Side-chain edits in a nanobody designed against an ASCH domain-containing protein

The target was an ASCH domain-containing protein from the TACK group, with the sequence: MPTFLAKKEVFIWLMQGKKTIDVRKGNPQRGGTIQFICGPHRLLLRVVETQSGRLSDVIRPDNFRQVIPSATSVDDAVAYLRRIYGVYDGVFTAYTVAP

The starting nanobody, numbered sequentially along its chain, had the sequence: QVQLVESGGGSVQAGGSLRLSCAASGQTGSPLLIGWFRQAPGKEREGVAALLIDSGKTYYADSVKGRFTVSLDNAKNTVYLQMNSLKPEDTALYYCAALAPDSGSGGVPILKFYWGQGTQVTVSA

All structures and outcomes described here were computed rather than measured, and they remain unverified predictions.

The first step changed binder leucine 99 to phenylalanine and phenylalanine 113 to tyrosine, both in the CDR3 loop. All told, the variant was predicted to bind more weakly than the starting design, which remained the baseline. Leu99 had rested against target Met15 and Leu43, and Phe113 against target Pro99. The variant could not be placed reliably, and the effects of the two edits could not be separated.

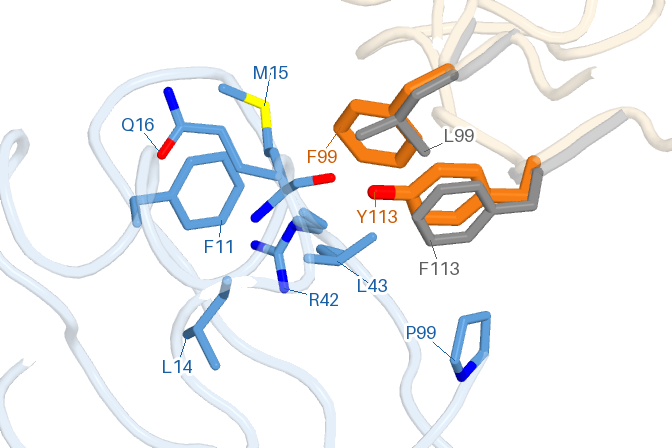
Leucine 99 to phenylalanine and phenylalanine 113 to tyrosine, overlaid on the earlier pose near target Met15, Leu43 and Pro99, with old side chains gray, new ones orange and target residues blue. Here and below, any dashes link polar atoms that lie close in one sampled model; a bond that most other predictions lack is treated as absent in the text.

With binder leucine 111 changed to glutamate and phenylalanine 113 to valine, predicted binding diminished. Leu111, also in CDR3, had contacted target Phe11, Arg42 and Leu43 while forming a backbone hydrogen bond with Arg42. No dependable arrangement emerged for the variant. A charge in this largely nonpolar site, or a smaller side chain beside target Pro99, could have been responsible, and neither edit was kept.

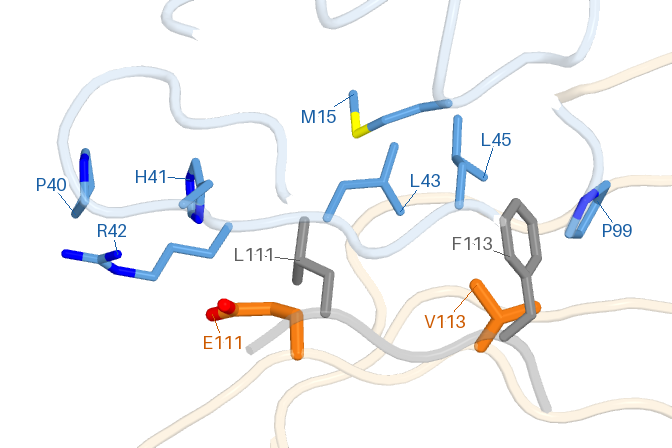
Leucine 111 to glutamate and phenylalanine 113 to valine, overlaid on the earlier pose near target Arg42, Leu43 and Pro99.

For binder tyrosine 59 to glutamate, in CDR2, binding was expected to rise. Glutamate kept the contact that tyrosine had made with target Gln16. The gains appeared in the framework, where binder Glu44 reached target Val48 and binder Gly47 formed a backbone hydrogen bond with target Gly17. The smaller, acidic side chain may have let the nanobody settle differently near target Lys18. This variant became the baseline.

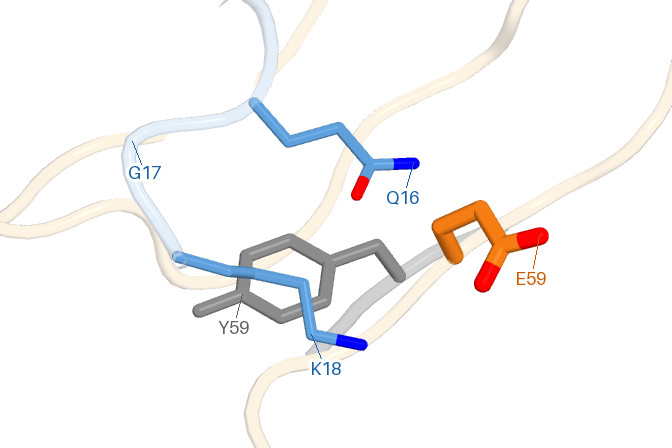
Tyrosine 59 to glutamate, with target Gln16, Gly17 and Lys18.

The calculations indicated that changing binder leucine 111 to tyrosine strongly disfavored complex formation. In the new baseline, Leu111 lay against target Phe11 and Arg42 and retained its backbone bond to the latter. With tyrosine, the position of the nanobody became uncertain, perhaps because the rigid, hydroxyl-bearing ring did not fit the space. Leucine was retained.

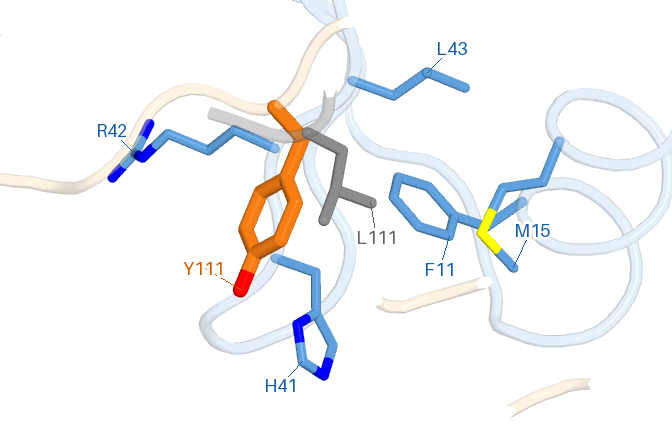
Leucine 111 to tyrosine, with target Phe11, His41 and Arg42.

Changing binder valine 108 to isoleucine, in CDR3, left predicted binding about on par with the baseline. Both side chains leaned on target Arg42, and the added carbon found no new partner. The edit was not adopted at this step.

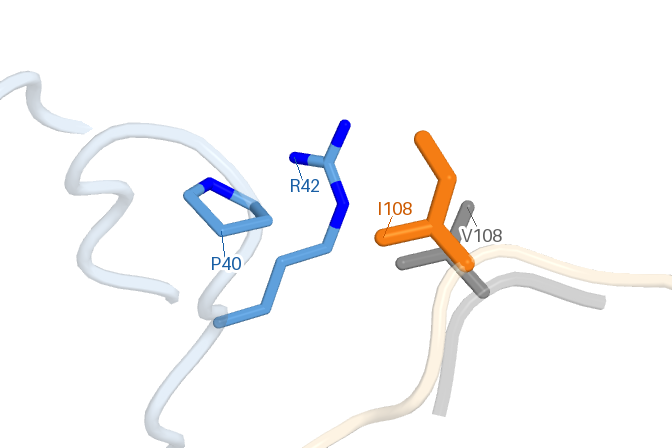
Valine 108 to isoleucine, with target Pro40 and Arg42.

The next step changed binder valine 108 to aspartate and phenylalanine 113 to valine, giving a binder modelled as far looser than the baseline. The original contacts, with target Arg42 and Pro99 respectively, gave way to a poorly defined complex. Aspartate can pair with arginine, but any such attraction was apparently insufficient here. Both edits were dropped, their individual costs unknown.

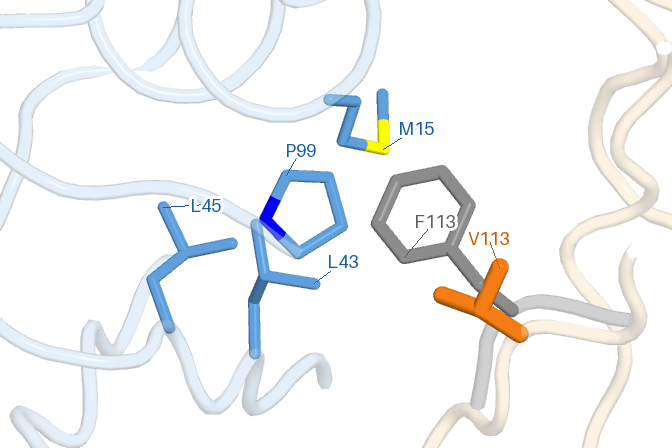
Phenylalanine 113 to valine, overlaid on the earlier pose near target Met15, Leu43 and Pro99.

The variant with binder valine 108 changed to tryptophan and leucine 111 to glutamate was predicted to bind much more weakly and was discarded. Both original residues had touched target Arg42, and Leu111 also met target Phe11, but their replacements could not be located with confidence. Glutamate 111 had now appeared in two weaker variants, which suggested a poor site for charge, although the bulky tryptophan could also have contributed.

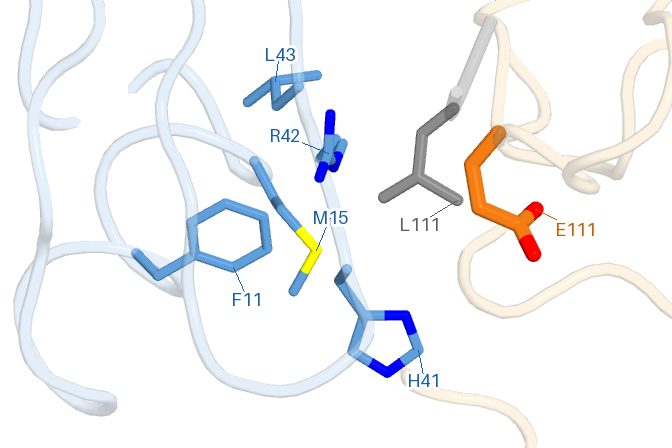
Leucine 111 to glutamate, overlaid on the earlier pose near target Phe11, Arg42 and Leu43.

When binder leucine 32 in CDR1 was changed to alanine and leucine 52 in CDR2 to arginine, predicted binding diminished sharply. Leu32 had rested on target His41, whereas Leu52 only grazed target Ile12 and Gln16. The variant had no reliable binding geometry. Alanine may have removed useful packing, or arginine may have crowded a charge against the target surface, and the baseline kept both leucines.

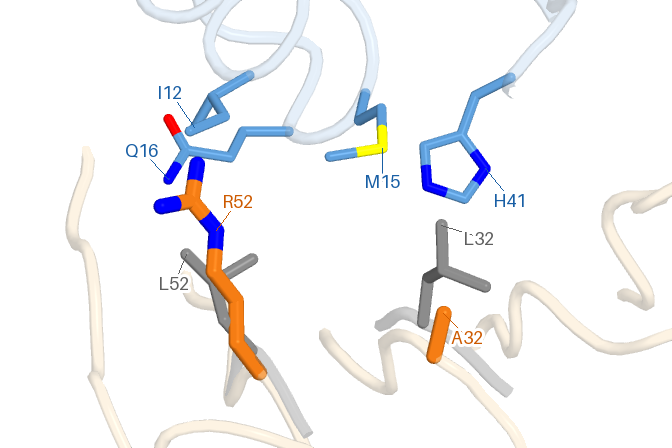
Leucine 32 to alanine and leucine 52 to arginine, overlaid on the earlier pose near target Ile12, Gln16 and His41.

For binder phenylalanine 113 to isoleucine, binding was expected to fall steeply. The ring had lain against target Pro99, and without it no convincing complex was obtained. Because isoleucine is also hydrophobic, the result pointed to shape: a flat aromatic face can stack on proline in a way that a branched chain cannot. The edit was set aside.

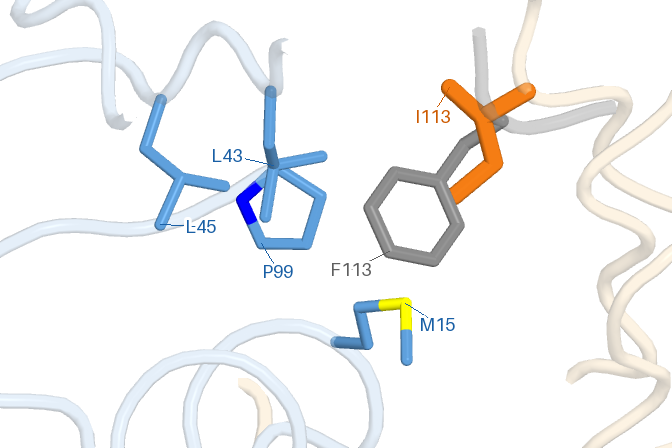
Phenylalanine 113 to isoleucine, overlaid on the earlier pose near target Leu43, Leu45 and Pro99.

According to the calculations, changing binder leucine 33 and leucine 111 both to phenylalanine strongly disfavored association. Leu33, in CDR1, had sat against Met15 and Gln16 on a target helix, and Leu111 against target Phe11 and Arg42. The new contacts could not be established. Since both edits preserved nonpolar character, at least one site probably lacked room for a ring, and neither edit was carried forward.

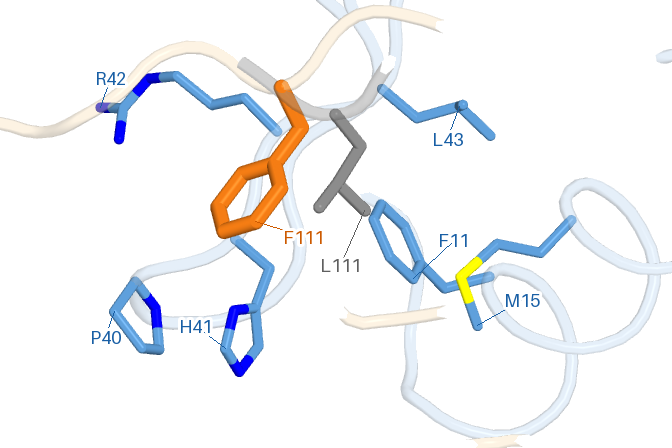
Leucine 111 to phenylalanine, with target Phe11, Met15 and Arg42.

Binder isoleucine 34 to methionine, in CDR1, was predicted to reduce binding. Neither residue made persistent contact with the target, so the effect was presumably indirect. Binder Ala50 gained a contact with target Gln16, while the backbone bond between binder Gly47 and target Gly17 disappeared. These changes suggested a shift in seating without fully explaining the loss, and isoleucine stayed.

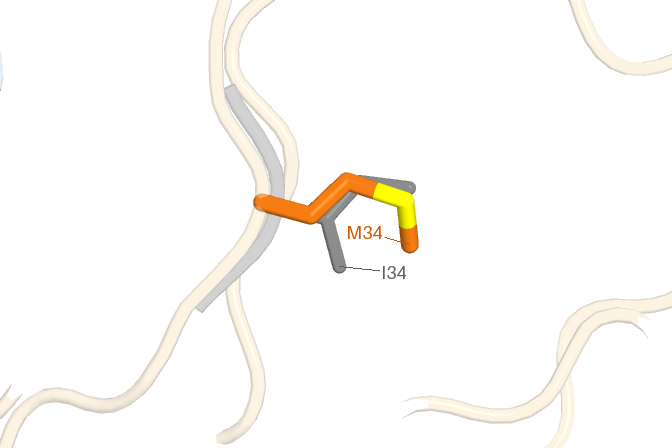
Isoleucine 34 to methionine, with no target residue near enough to be drawn.

Changing binder isoleucine 110 to phenylalanine, in CDR3, gave a design modelled as about as tight as the baseline. The ring preserved the contacts with target Arg42 and Leu44 and extended to target Gln35, but binder Gly47 again lost its bond to target Gly17. Gain and loss may have offset each other, and the baseline was left unchanged.

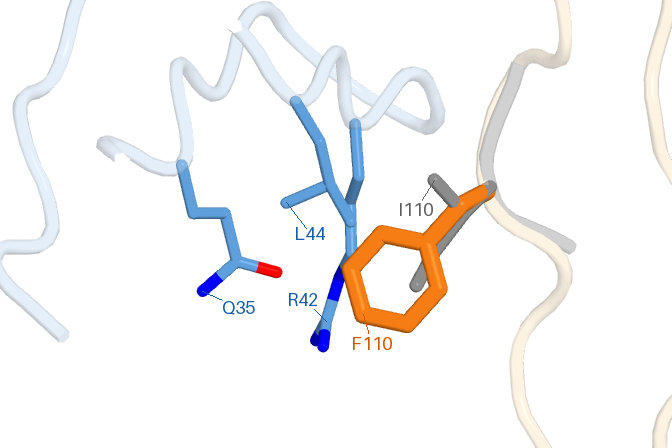
Isoleucine 110 to phenylalanine, with target Gln35, Arg42 and Leu44.

The variant changing binder leucine 111 to glutamine was predicted to bind far more weakly. Leucine's packing against target Phe11 and Arg42 was replaced by no well-defined interface. Glutamine is fairly close to leucine in size, so its polarity was the likelier problem. Together with the tyrosine result, this suggested a need for a compact nonpolar side chain, and Leu111 remained.

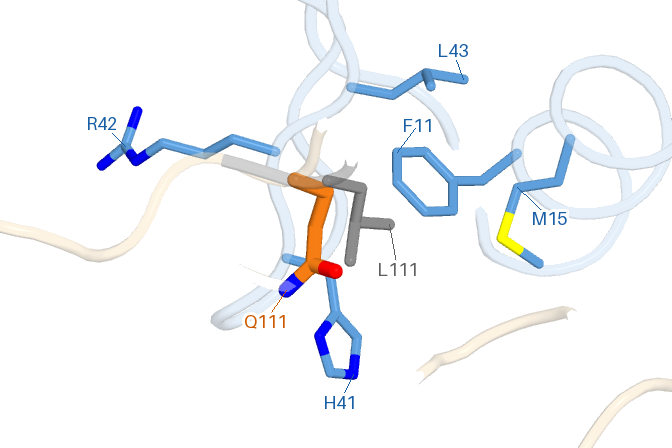
Leucine 111 to glutamine, with target Phe11, Arg42 and Leu43.

With binder leucine 33 changed to tryptophan, computed binding was greatly diminished, and the edit was rejected. Leucine had fitted against target Met15 and Gln16, whereas the tryptophan variant could not be seated with any certainty. The large indole probably held the nanobody away from the helix, a reading consistent with the earlier variant that included phenylalanine here.

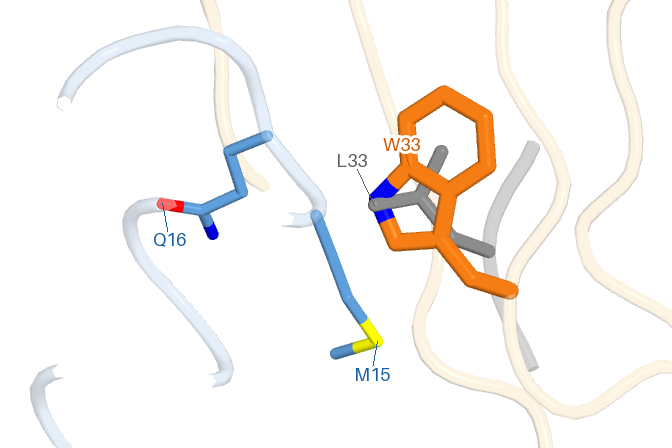
Leucine 33 to tryptophan, with target Met15 and Gln16.

For binder phenylalanine 113 to leucine, the model anticipated a large fall in binding. No trustworthy placement replaced the contact with target Pro99, and the edit was not kept. Leucine branches farther from the backbone than isoleucine yet fared similarly, strengthening the inference that the aromatic ring itself mattered.

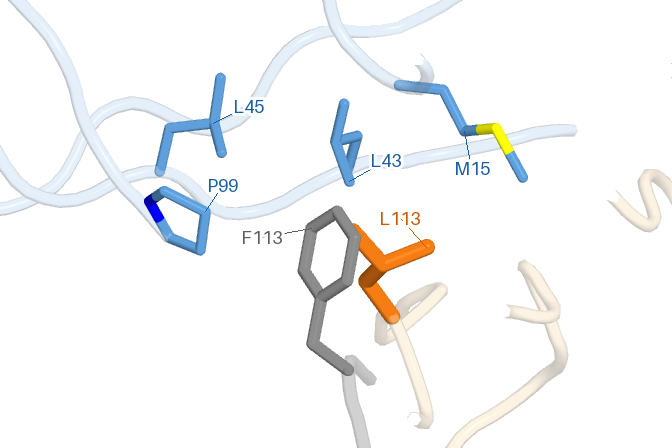
Phenylalanine 113 to leucine, with target Met15, Leu43 and Pro99.

The calculations indicated that binder isoleucine 110 to threonine disfavored complex formation. Threonine still touched target Leu44 but no longer reached target Arg42. Target Gly17 also lost its contact with binder Phe37 and its bond to binder Gly47. As phenylalanine had been tolerated, the position seemed to need enough nonpolar bulk to cover the arginine side chain. Isoleucine was retained.

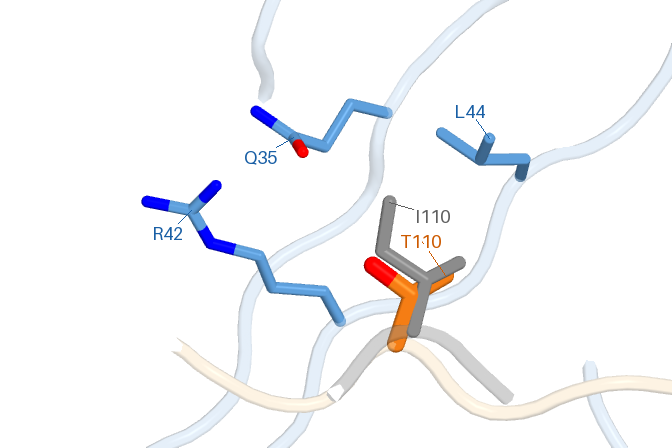
Isoleucine 110 to threonine, with target Gln35, Arg42 and Leu44.

Binder phenylalanine 113 to tyrosine, made alone, was predicted to enhance binding. Tyrosine kept a ring against target Pro99, added contact with target Leu43 and formed a hydrogen bond to the backbone of target Met15, presumably through its hydroxyl. This cast suspicion on leucine 99 to phenylalanine as the liability in the first step, although the two backgrounds differed at binder position 59. Tyr113 joined Glu59 in the baseline.

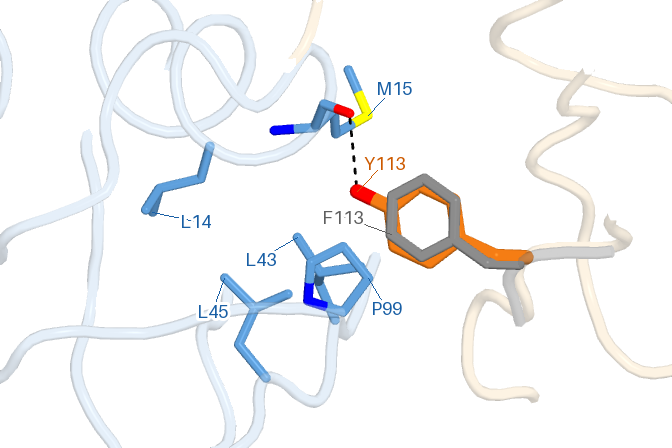
Phenylalanine 113 to tyrosine, with target Leu14, Met15, Leu43 and Pro99.

Changing binder valine 108 and proline 109 both to isoleucine gave a design modelled as tighter than the baseline, and both edits were kept. Position 108 stayed against target Arg42. Pro109 had only brushed that arginine, whereas Ile109 lay against target His41 and formed backbone hydrogen bonds with target Pro40 and Arg42, although binder Ile110 lost touch with target Leu44. Replacing proline frees a backbone amide and relaxes the chain, which plausibly let CDR3 pair with the target strand. Since the edit at 108 had been neutral alone, the edit at 109 was the likelier contributor, but it was never tested separately.

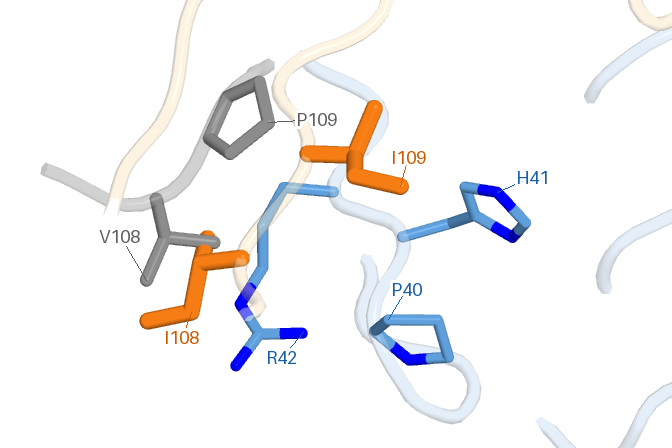
Valine 108 to isoleucine and proline 109 to isoleucine, with target Pro40, His41 and Arg42.

The best design overall carried Glu59, Ile108, Ile109 and Tyr113. It was predicted to bind far better than the starting nanobody, with a confidently modelled interface, and its sequence was: QVQLVESGGGSVQAGGSLRLSCAASGQTGSPLLIGWFRQAPGKEREGVAALLIDSGKTEYADSVKGRFTVSLDNAKNTVYLQMNSLKPEDTALYYCAALAPDSGSGGIIILKYYWGQGTQVTVSA

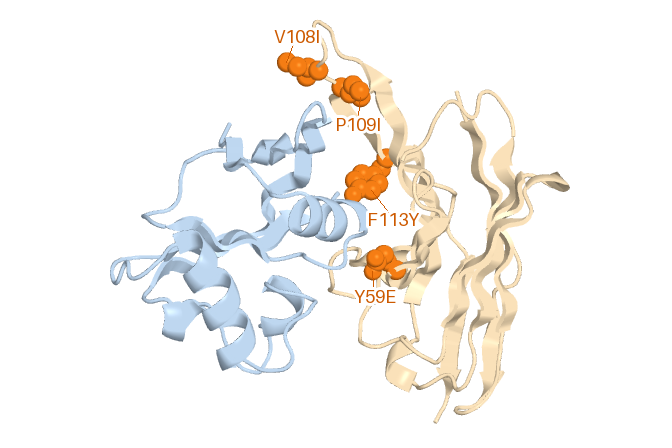
The whole final complex, with the target pale blue, the binder pale orange and the side chains that differ from the start as orange spheres.

Taken together, the predictions favored a binder that combined closely fitted nonpolar side chains with hydrogen bonds to the target backbone. In CDR3, they favored an aromatic ring at 113 against target Pro99, preferably tyrosine, which in the final complex bonded to the backbone of target Leu14 and Met15. They favored leucine at 111 beside target Phe11 and His41, and isoleucines at 108 and 109, with the backbones of 109 and 111 pairing with the target around Arg42. Binder position 110 accepted either isoleucine or phenylalanine, and Leu99 remained against target Met15 and Leu43.

Outside CDR3, the predictions favored leucine at binder position 33 against the target helix, and glutamate at 59, which formed a salt bridge with target Lys18 in the final complex. The framework also took part, with binder Phe37 against target Gln16 and Gly17, binder Glu44 paired with target Arg46, and binder Trp115 on target Pro99, although no edit tested these residues. The changes to avoid in the binder, on this computed evidence, were aliphatic residues at 113, polar or bulky residues at 111, a large ring at 33, a small polar residue at 110 and methionine at 34. Replacements of binder Leu32, Leu52 and Leu99 were disfavored only within paired edits, so the case for preserving each of them was less certain.